# Charge and fit at an acidic, leucine-centred site on an FCD domain

The target is an FCD domain protein from Paracoccus, a member of a domain family best known from bacterial transcription regulators. The site poses two chemical problems at once. L38 and M41, with A36, P37 and A39 close by, offer a greasy surface that calls for well-fitted nonpolar side chains. Around it lie the acids E45, E116 and D120, which call for positive charge, while R121 adds a positive charge of its own.

Target sequence: MSPDPSRSTDPTALLDQFEALGEISALCATLAARRAPLAEMQALEDLVNRIEEADPHAFRQASLDLHDRICRLTKNAELGGLAAGLRTRLAPLWPVWPVGDDRRQRAMHEYRALAEAICDRDEDQAAIVMRGHLRALSREVLFTAGVCPTDLV

The binder is a 74-residue minibinder.

Starting design: HWRRRKRRFLRFLRRFLAAEEAAPDGHSSSRRKARRLIRLALPAISRTDDPEQLGRMMAWVRRRLARYLAERNA

In the starting design, helices 2 and 3 of the binder formed the interface. Binder L40, A44, M57, W60 and V61 lay against target L38, and binder K33, R64, R67 and Y68 met the acids. Structures and outcomes alike were computed by a model, and no assay tested any of them. "The score" below is therefore a predicted ranking of binding.

## K to D at position 33

Binder K33, on helix 2, packed against target D120 and formed a salt bridge with it. The edit replaced this base with an acid. The variant was far inferior by the score, and the running best was unchanged. The model no longer settled on a binding arrangement. The likely reason is charge: an acid at position 33 would repel D120 where lysine had attracted it.

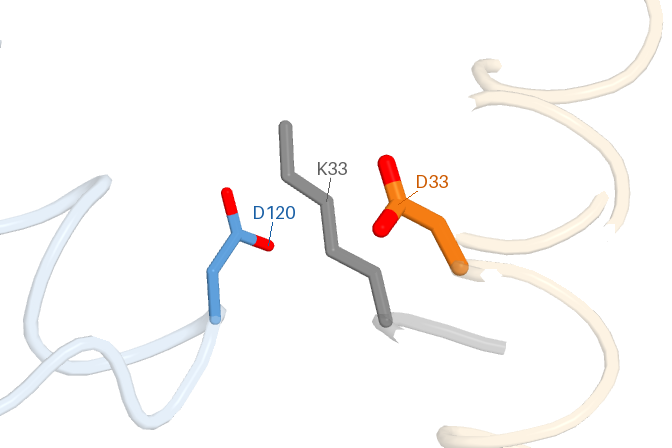
Close-up of K to D at binder position 33, with the old side chain in gray, the new one in orange and target D120 in blue. Throughout, dashed lines are the polar contacts of just the one model drawn; the text follows the consensus of the predictions, so the two can differ.

## R to A at position 56

R56, on helix 3, made a hydrogen bond to target Q42 through its backbone, not its side chain. The edit removed the long, charged side chain. By the score the variant was level with the running best, which stayed in place. A56 kept only a slight contact with Q42. Since the arginine side chain had no listed role at the interface, its removal probably cost little.

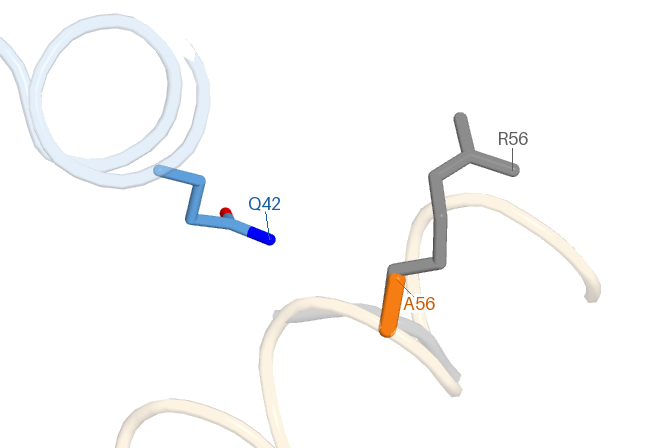
Close-up of R to A at binder position 56, with target Q42.

## L to V at 40, A to L at 41, Q to Y at 53, M to F at 57

Four edits came together. L40 packed on target L38, M41 and R121; A41 only grazed L38; Q53 had no steady contact; M57 packed on L38. The variant proved far inferior by the score and was not carried forward. No reliable placement was predicted, so there were no new contacts to read. Three of the edits added bulk, which may have crowded the interface, but the group cannot show which edit mattered.

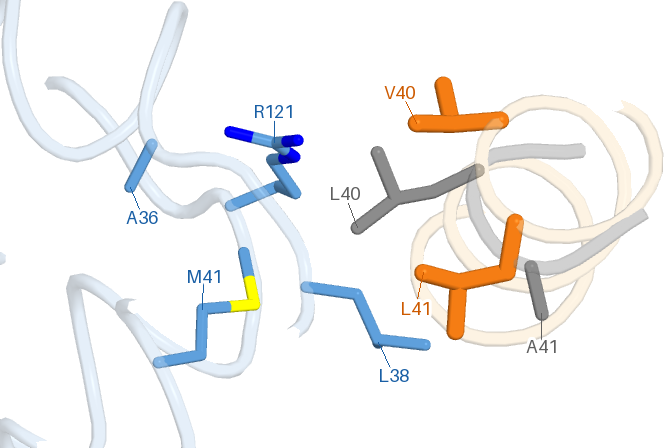
Close-up of L to V at 40 and A to L at 41, the variant laid onto the earlier design's pose, with target A36, L38, M41 and R121.

## L to P at 37, L to F at 40, R to A at 56, R to K at 67

L37 lightly touched target L38, L40 packed on L38, M41 and R121, R56 held its backbone hydrogen bond to Q42, and R67 formed a salt bridge with E116. With all four replaced, the variant was far inferior by the score, leaving the running best as it was. The pose was again uncertain. Proline tends to disrupt helices and position 37 lies in one, so that edit is a plausible culprit, though not an isolated one. R to A at 56 had been neutral alone.

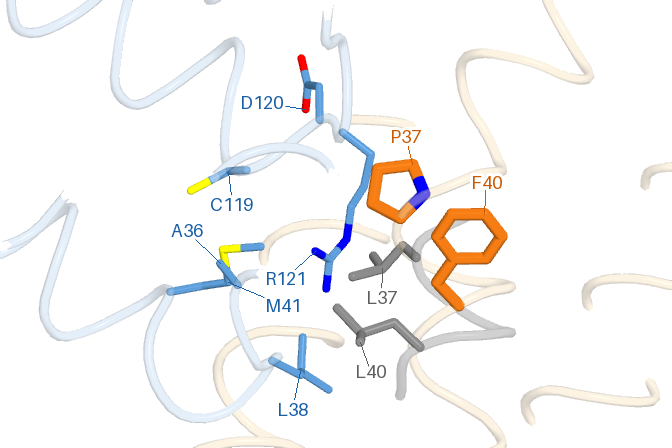
Close-up of L to F at 40 and L to P at 37, with target A36, L38, M41, C119, D120 and R121.

## L to V at position 40

Here one edit from the earlier group stood alone. L40 still packed on target L38, M41 and R121, and valine shortened it. The variant was far superior by the score and became the running best. V40 itself kept only R121. Elsewhere, M57 added packing on A39, R63 gained a hydrogen bond to Q42, and the R64 side chain gained one to the backbone of E116. Perhaps the smaller residue let the surrounding contacts settle. The earlier group's failure therefore cannot be laid on this edit by itself.

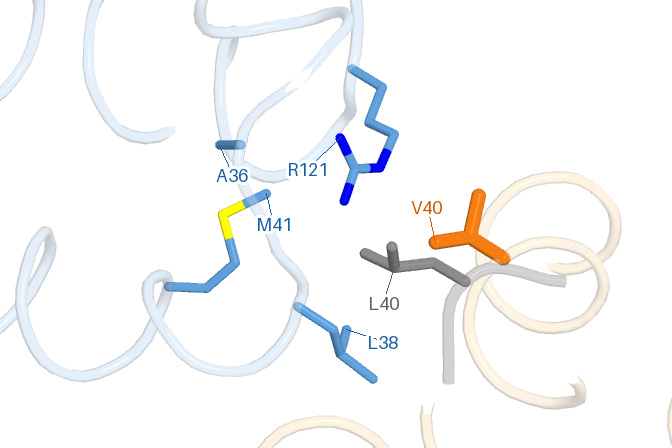
Close-up of L to V at binder position 40, with target A36, L38, M41 and R121.

## W to F at position 60

W60, on helix 3, packed on target L38, M41, Q42, E45 and C119, and also hydrogen-bonded to E45. Phenylalanine is smaller and has no polar group. Judged by the score, the variant was far inferior, and W60 was retained. F60 kept all the packing but lost the hydrogen bond. R56 gained packing on Q42 and R63 a salt bridge with E45, while R64 lost its bond to the E116 backbone. The missing polar contacts may explain the drop in this background.

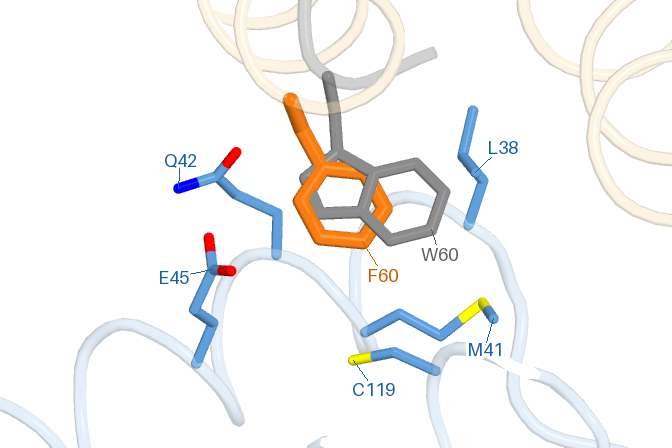
Close-up of W to F at binder position 60, with target L38, M41, Q42, E45 and C119.

## H to K at position 27

H27 sat in a loop of the binder with no steady contact to the target. The edit put a full positive charge there. The score barely distinguished the variant from the running best, which was kept. K27 found no steady partner either, which fits a position too remote to matter much.

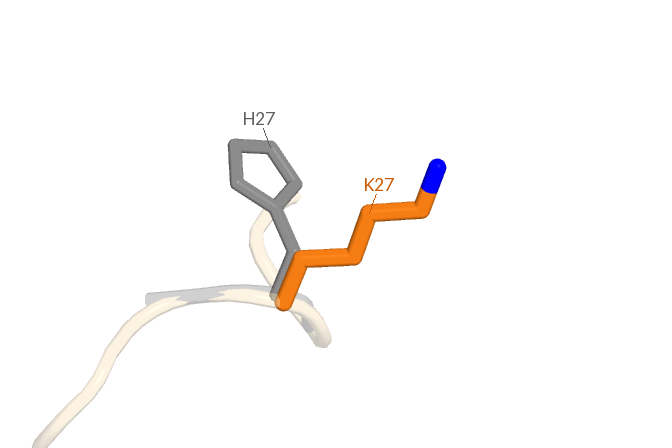
Close-up of H to K at binder position 27, where no target residue is close enough to be drawn.

## V to I at position 40

V40 packed on target R121, and isoleucine made the side chain one carbon larger. The result was far inferior by the score, so valine stayed. I40 touched L38 as well as R121, so the contacts alone do not explain the fall. As leucine had also been inferior to valine here, limited room for bulk is a reasonable inference for this background.

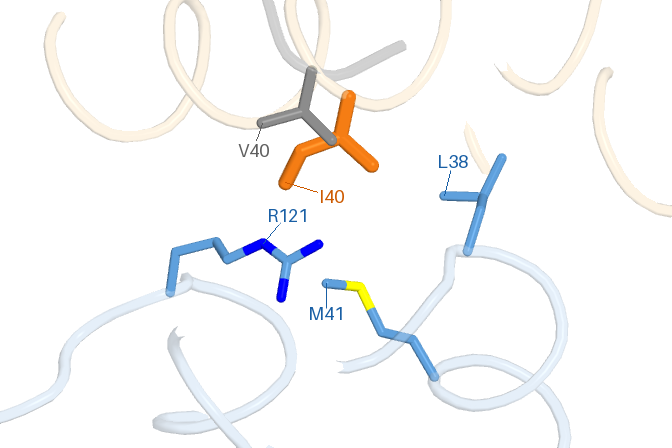
Close-up of V to I at binder position 40, with target L38, M41 and R121.

## R to Y at position 64

R64 formed salt bridges with target E45, E116 and D120, and its side chain hydrogen-bonded to the backbone of E116. Tyrosine is aromatic and uncharged. The variant was far inferior by the score and was set aside. No dependable pose emerged. Loss of the positive charge facing three acids is the likely cause.

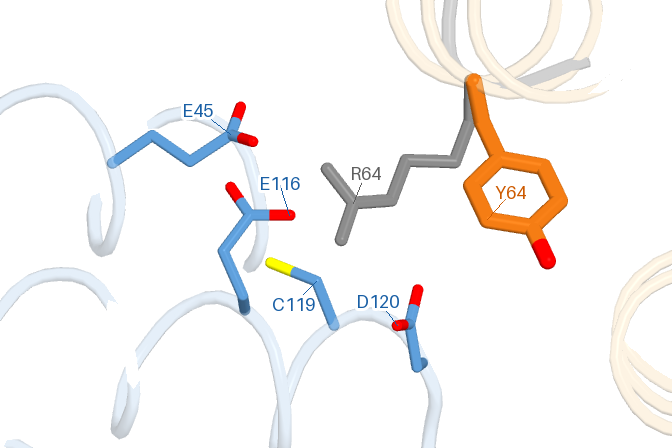
Close-up of R to Y at binder position 64, the variant laid onto the earlier design's pose, with target E45, E116, C119 and D120.

## R to Q at position 64

The same arginine, with the same three acidic partners, was next exchanged for glutamine, which is polar but neutral. This variant too was far inferior by the score, and R64 remained. The model again gave no trustworthy placement. Polarity alone evidently did not suffice in the prediction, which supports charge as the feature that counted.

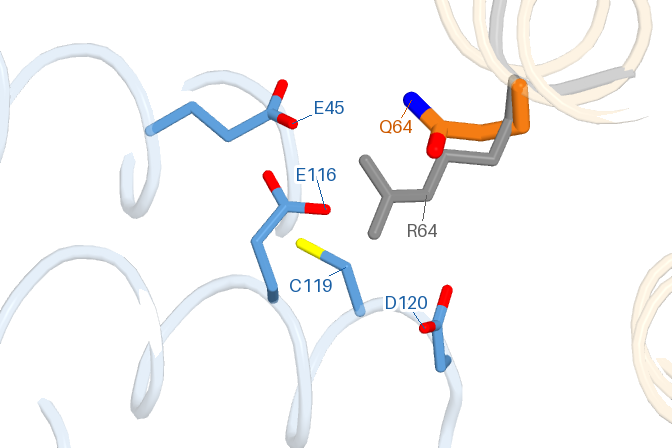
Close-up of R to Q at binder position 64, the variant laid onto the earlier design's pose, with target E45, E116, C119 and D120.

## A to Y at position 41

A41, on helix 2, only brushed target L38. Tyrosine put a large aromatic ring in place of a methyl group. By the score the variant was far inferior, and alanine was kept. The predicted complex lost its definition, probably because so large a side chain could not fit at this position.

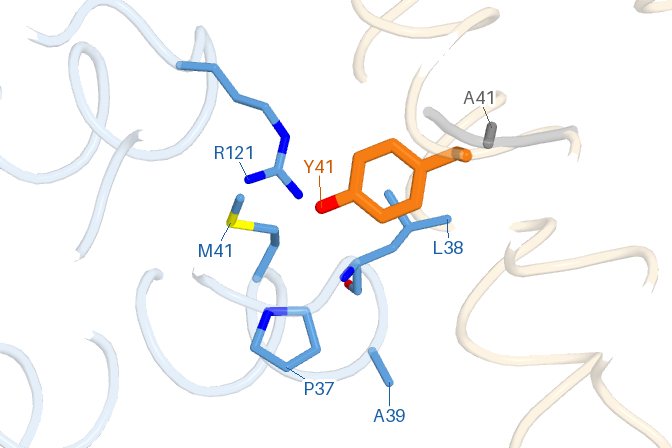
Close-up of A to Y at binder position 41, the variant laid onto the earlier design's pose, with target P37, L38, A39, M41 and R121.

## F to A at 12, L to F at 37, A to G at 44, W to F at 60

F12, on helix 1, had no steady target contact. L37 lightly touched target L38, A44 packed on L38, and W60 had its broad packing and its hydrogen bond to E45. Together the four edits were superior by the score, and the variant became the running best. F37 packed on L38 and M41, G44 barely reached L38, and F60 kept L38, M41, Q42 and E45 but not C119. V40 added P37, L38 and M41. R63 lost its hydrogen bond to Q42, and R64 lost its bridge to E45 and its bond to the E116 backbone. Greater nonpolar contact from F37 and V40 may have outweighed these losses, but no single edit can be credited. W to F at 60 had failed alone.

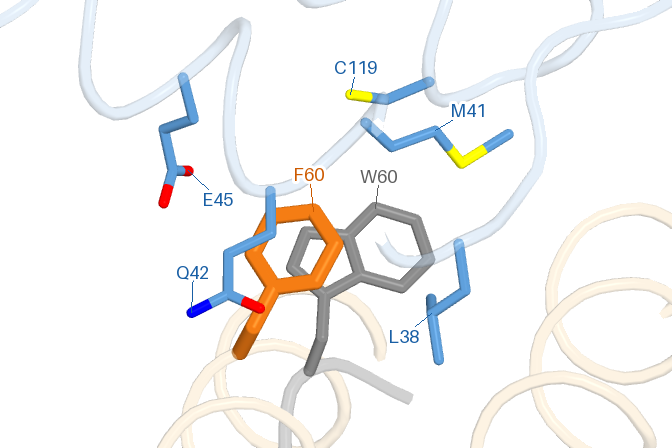
Close-up of W to F at binder position 60, with target L38, M41, Q42, E45 and C119.

## F to Y at 37, V to G at 40, I to E at 45, V to I at 61

F37 packed on target L38 and M41, V40 on P37, L38, M41 and R121, and both I45 and V61 on L38. The combined variant was far inferior by the score and was dropped. No firm pose was predicted. Glycine removed a nonpolar side chain and glutamate set a charge where isoleucine had met L38; either could have hurt, and the group does not separate them.

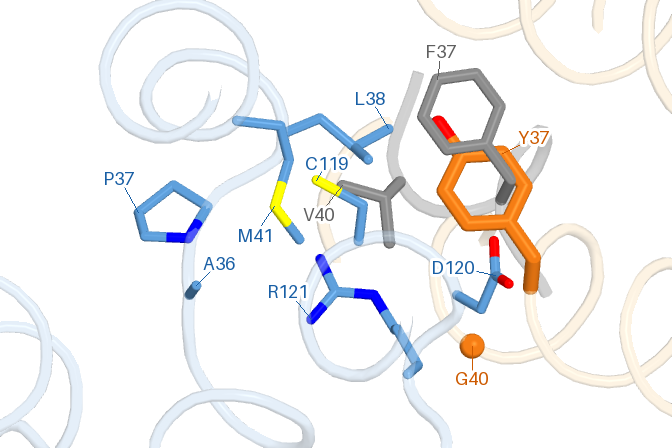
Close-up of F to Y at 37 and V to G at 40, with target A36, P37, L38, M41, C119, D120 and R121.

## A to F at 12, V to I at 40, P to E at 43, N to R at 73

Only V40 among these residues touched the target, packing on P37, L38, M41 and R121. The variant was neither superior nor inferior by the score to any real degree, and the running best stood. I40 kept L38, M41 and R121, and the other three new residues made no steady contact. Isoleucine was thus tolerated in this company, perhaps because the altered surroundings left it more room.

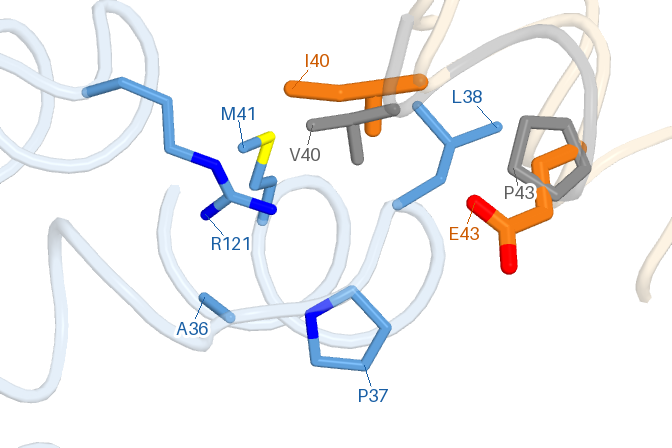
Close-up of V to I at 40 and P to E at 43, with target A36, P37, L38, M41 and R121.

## K to W at 33, R to Q at 36, A to I at 41, M to L at 57

K33 held its salt bridge and packing on target D120. The R36 side chain hydrogen-bonded to the D120 backbone and packed on R121. A41 packed on L38, and M57 on L38 and A39. The variant was far inferior by the score and was not adopted. Its placement was unresolved. Two positive charges near D120 had gone, a likely contributor, though the edits were not tested apart here.

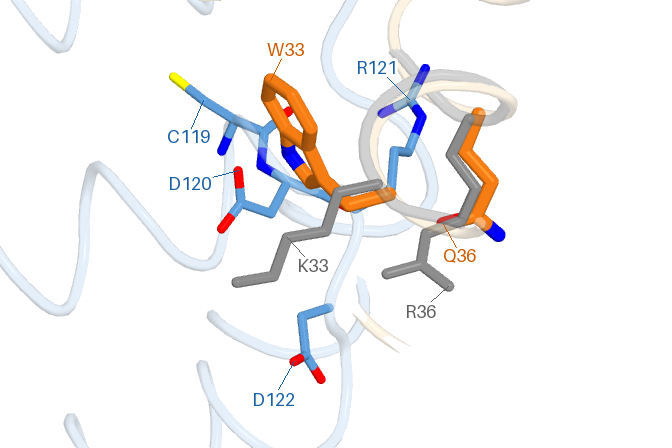
Close-up of R to Q at 36 and K to W at 33, the variant laid onto the earlier design's pose, with target C119, D120, R121 and D122.

## A to D at position 41

A41 packed on target L38, and aspartate brought a negative charge to the same spot. The variant was far inferior by the score, so alanine remained. D41 still packed on L38 and even formed a salt bridge with R121. F60 regained C119, R63 a hydrogen bond to Q42 and R64 a bridge to E45. However, K33 lost both its contacts with D120, and F37 lost M41. Those losses may have outweighed the gains.

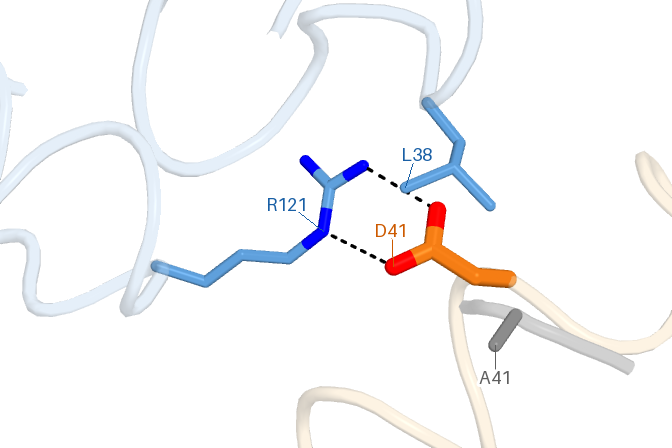
Close-up of A to D at binder position 41, the old binder laid onto the new pose, with target L38 and R121.

## R to F at position 63

R63, on helix 3, formed a salt bridge with target E45 in the running best. Phenylalanine removed the charge. The variant was far inferior by the score, and R63 was retained. F63 made only marginal contact with E45. R64 picked up a bridge to E45, R36 packed on D122 and Q53 on A39, but K33 lost D120 and F37 lost M41. A nonpolar ring is a poor substitute for a base beside an acid.

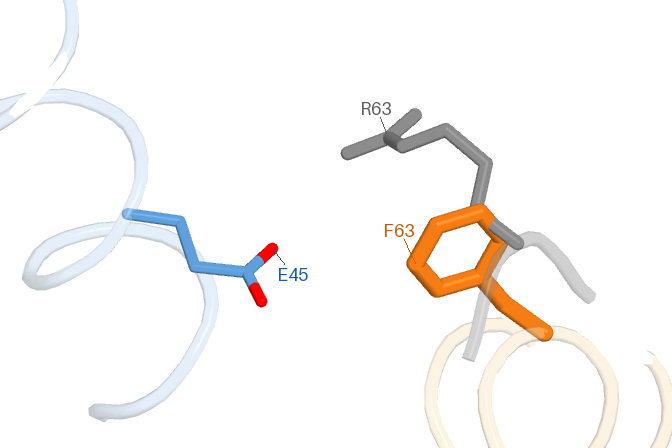
Close-up of R to F at binder position 63, with target E45.

## M to L at position 57

M57 packed on target L38 and A39. Leucine, also nonpolar, is branched and more compact. This variant was superior by the score and became the running best. L57 kept both contacts and added Q42, so a better fit against this patch is a fair inference. The edit had also been in an earlier failed group, whose failure it evidently did not cause by itself.

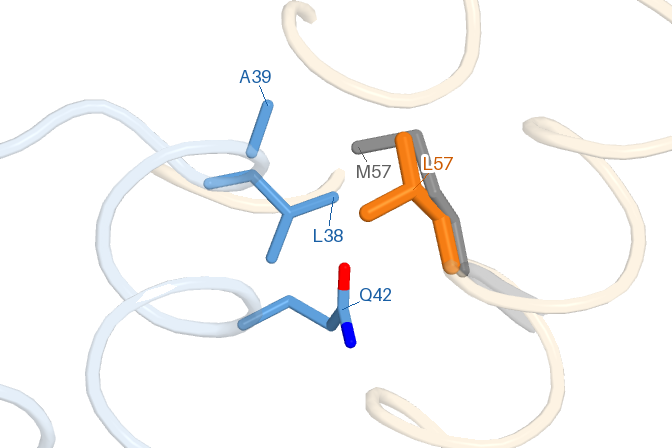
Close-up of M to L at binder position 57, with target L38, A39 and Q42.

## The final design

The last variant was the overall best, far superior to the starting design by the score, with a confidently predicted interface. It carried F12A, L37F, L40V, A44G, M57L and W60F.

Final design: HWRRRKRRFLRALRRFLAAEEAAPDGHSSSRRKARRFIRVALPGISRTDDPEQLGRLMAFVRRRLARYLAERNA

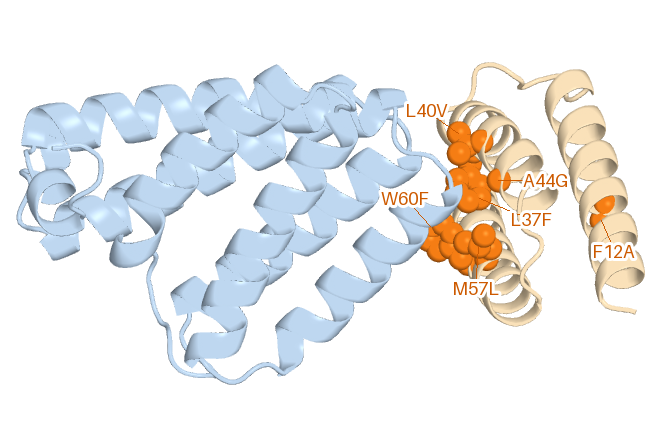
The whole final complex, with the target in pale blue, the binder in pale orange and the side chains that differ from the start as orange spheres.

## What this target wants from a binder

The predictions favored a nonpolar core on target L38 and M41, bordered by bases facing the acids. In the core, binder position 40 favored valine over leucine; isoleucine was far inferior alone but tolerated later among other edits. Position 57 favored leucine over methionine. Position 41 favored alanine: tyrosine and aspartate each failed alone, and larger nonpolar residues appeared only in failed groups. Phenylalanine at 37 and 60 belonged to a superior group, so its separate value at either position is unproven, and at 60 it was far inferior to tryptophan in the earlier background. I45 and V61 also packed on L38, but were edited only within one failed group.

Among the charged positions, the predictions favored arginine at 64, where neutral replacements failed, arginine at 63 near E45, and lysine at 33 against D120. R36 and R67 also met the acidic side of the site, though their edits were never isolated. Y68 touched D120 throughout and was never varied. The predictions advise against placing an acid opposite D120, removing bases that face E45, E116 or D120, or forcing bulk in at position 41. Positions 27 and 56 appeared permissive.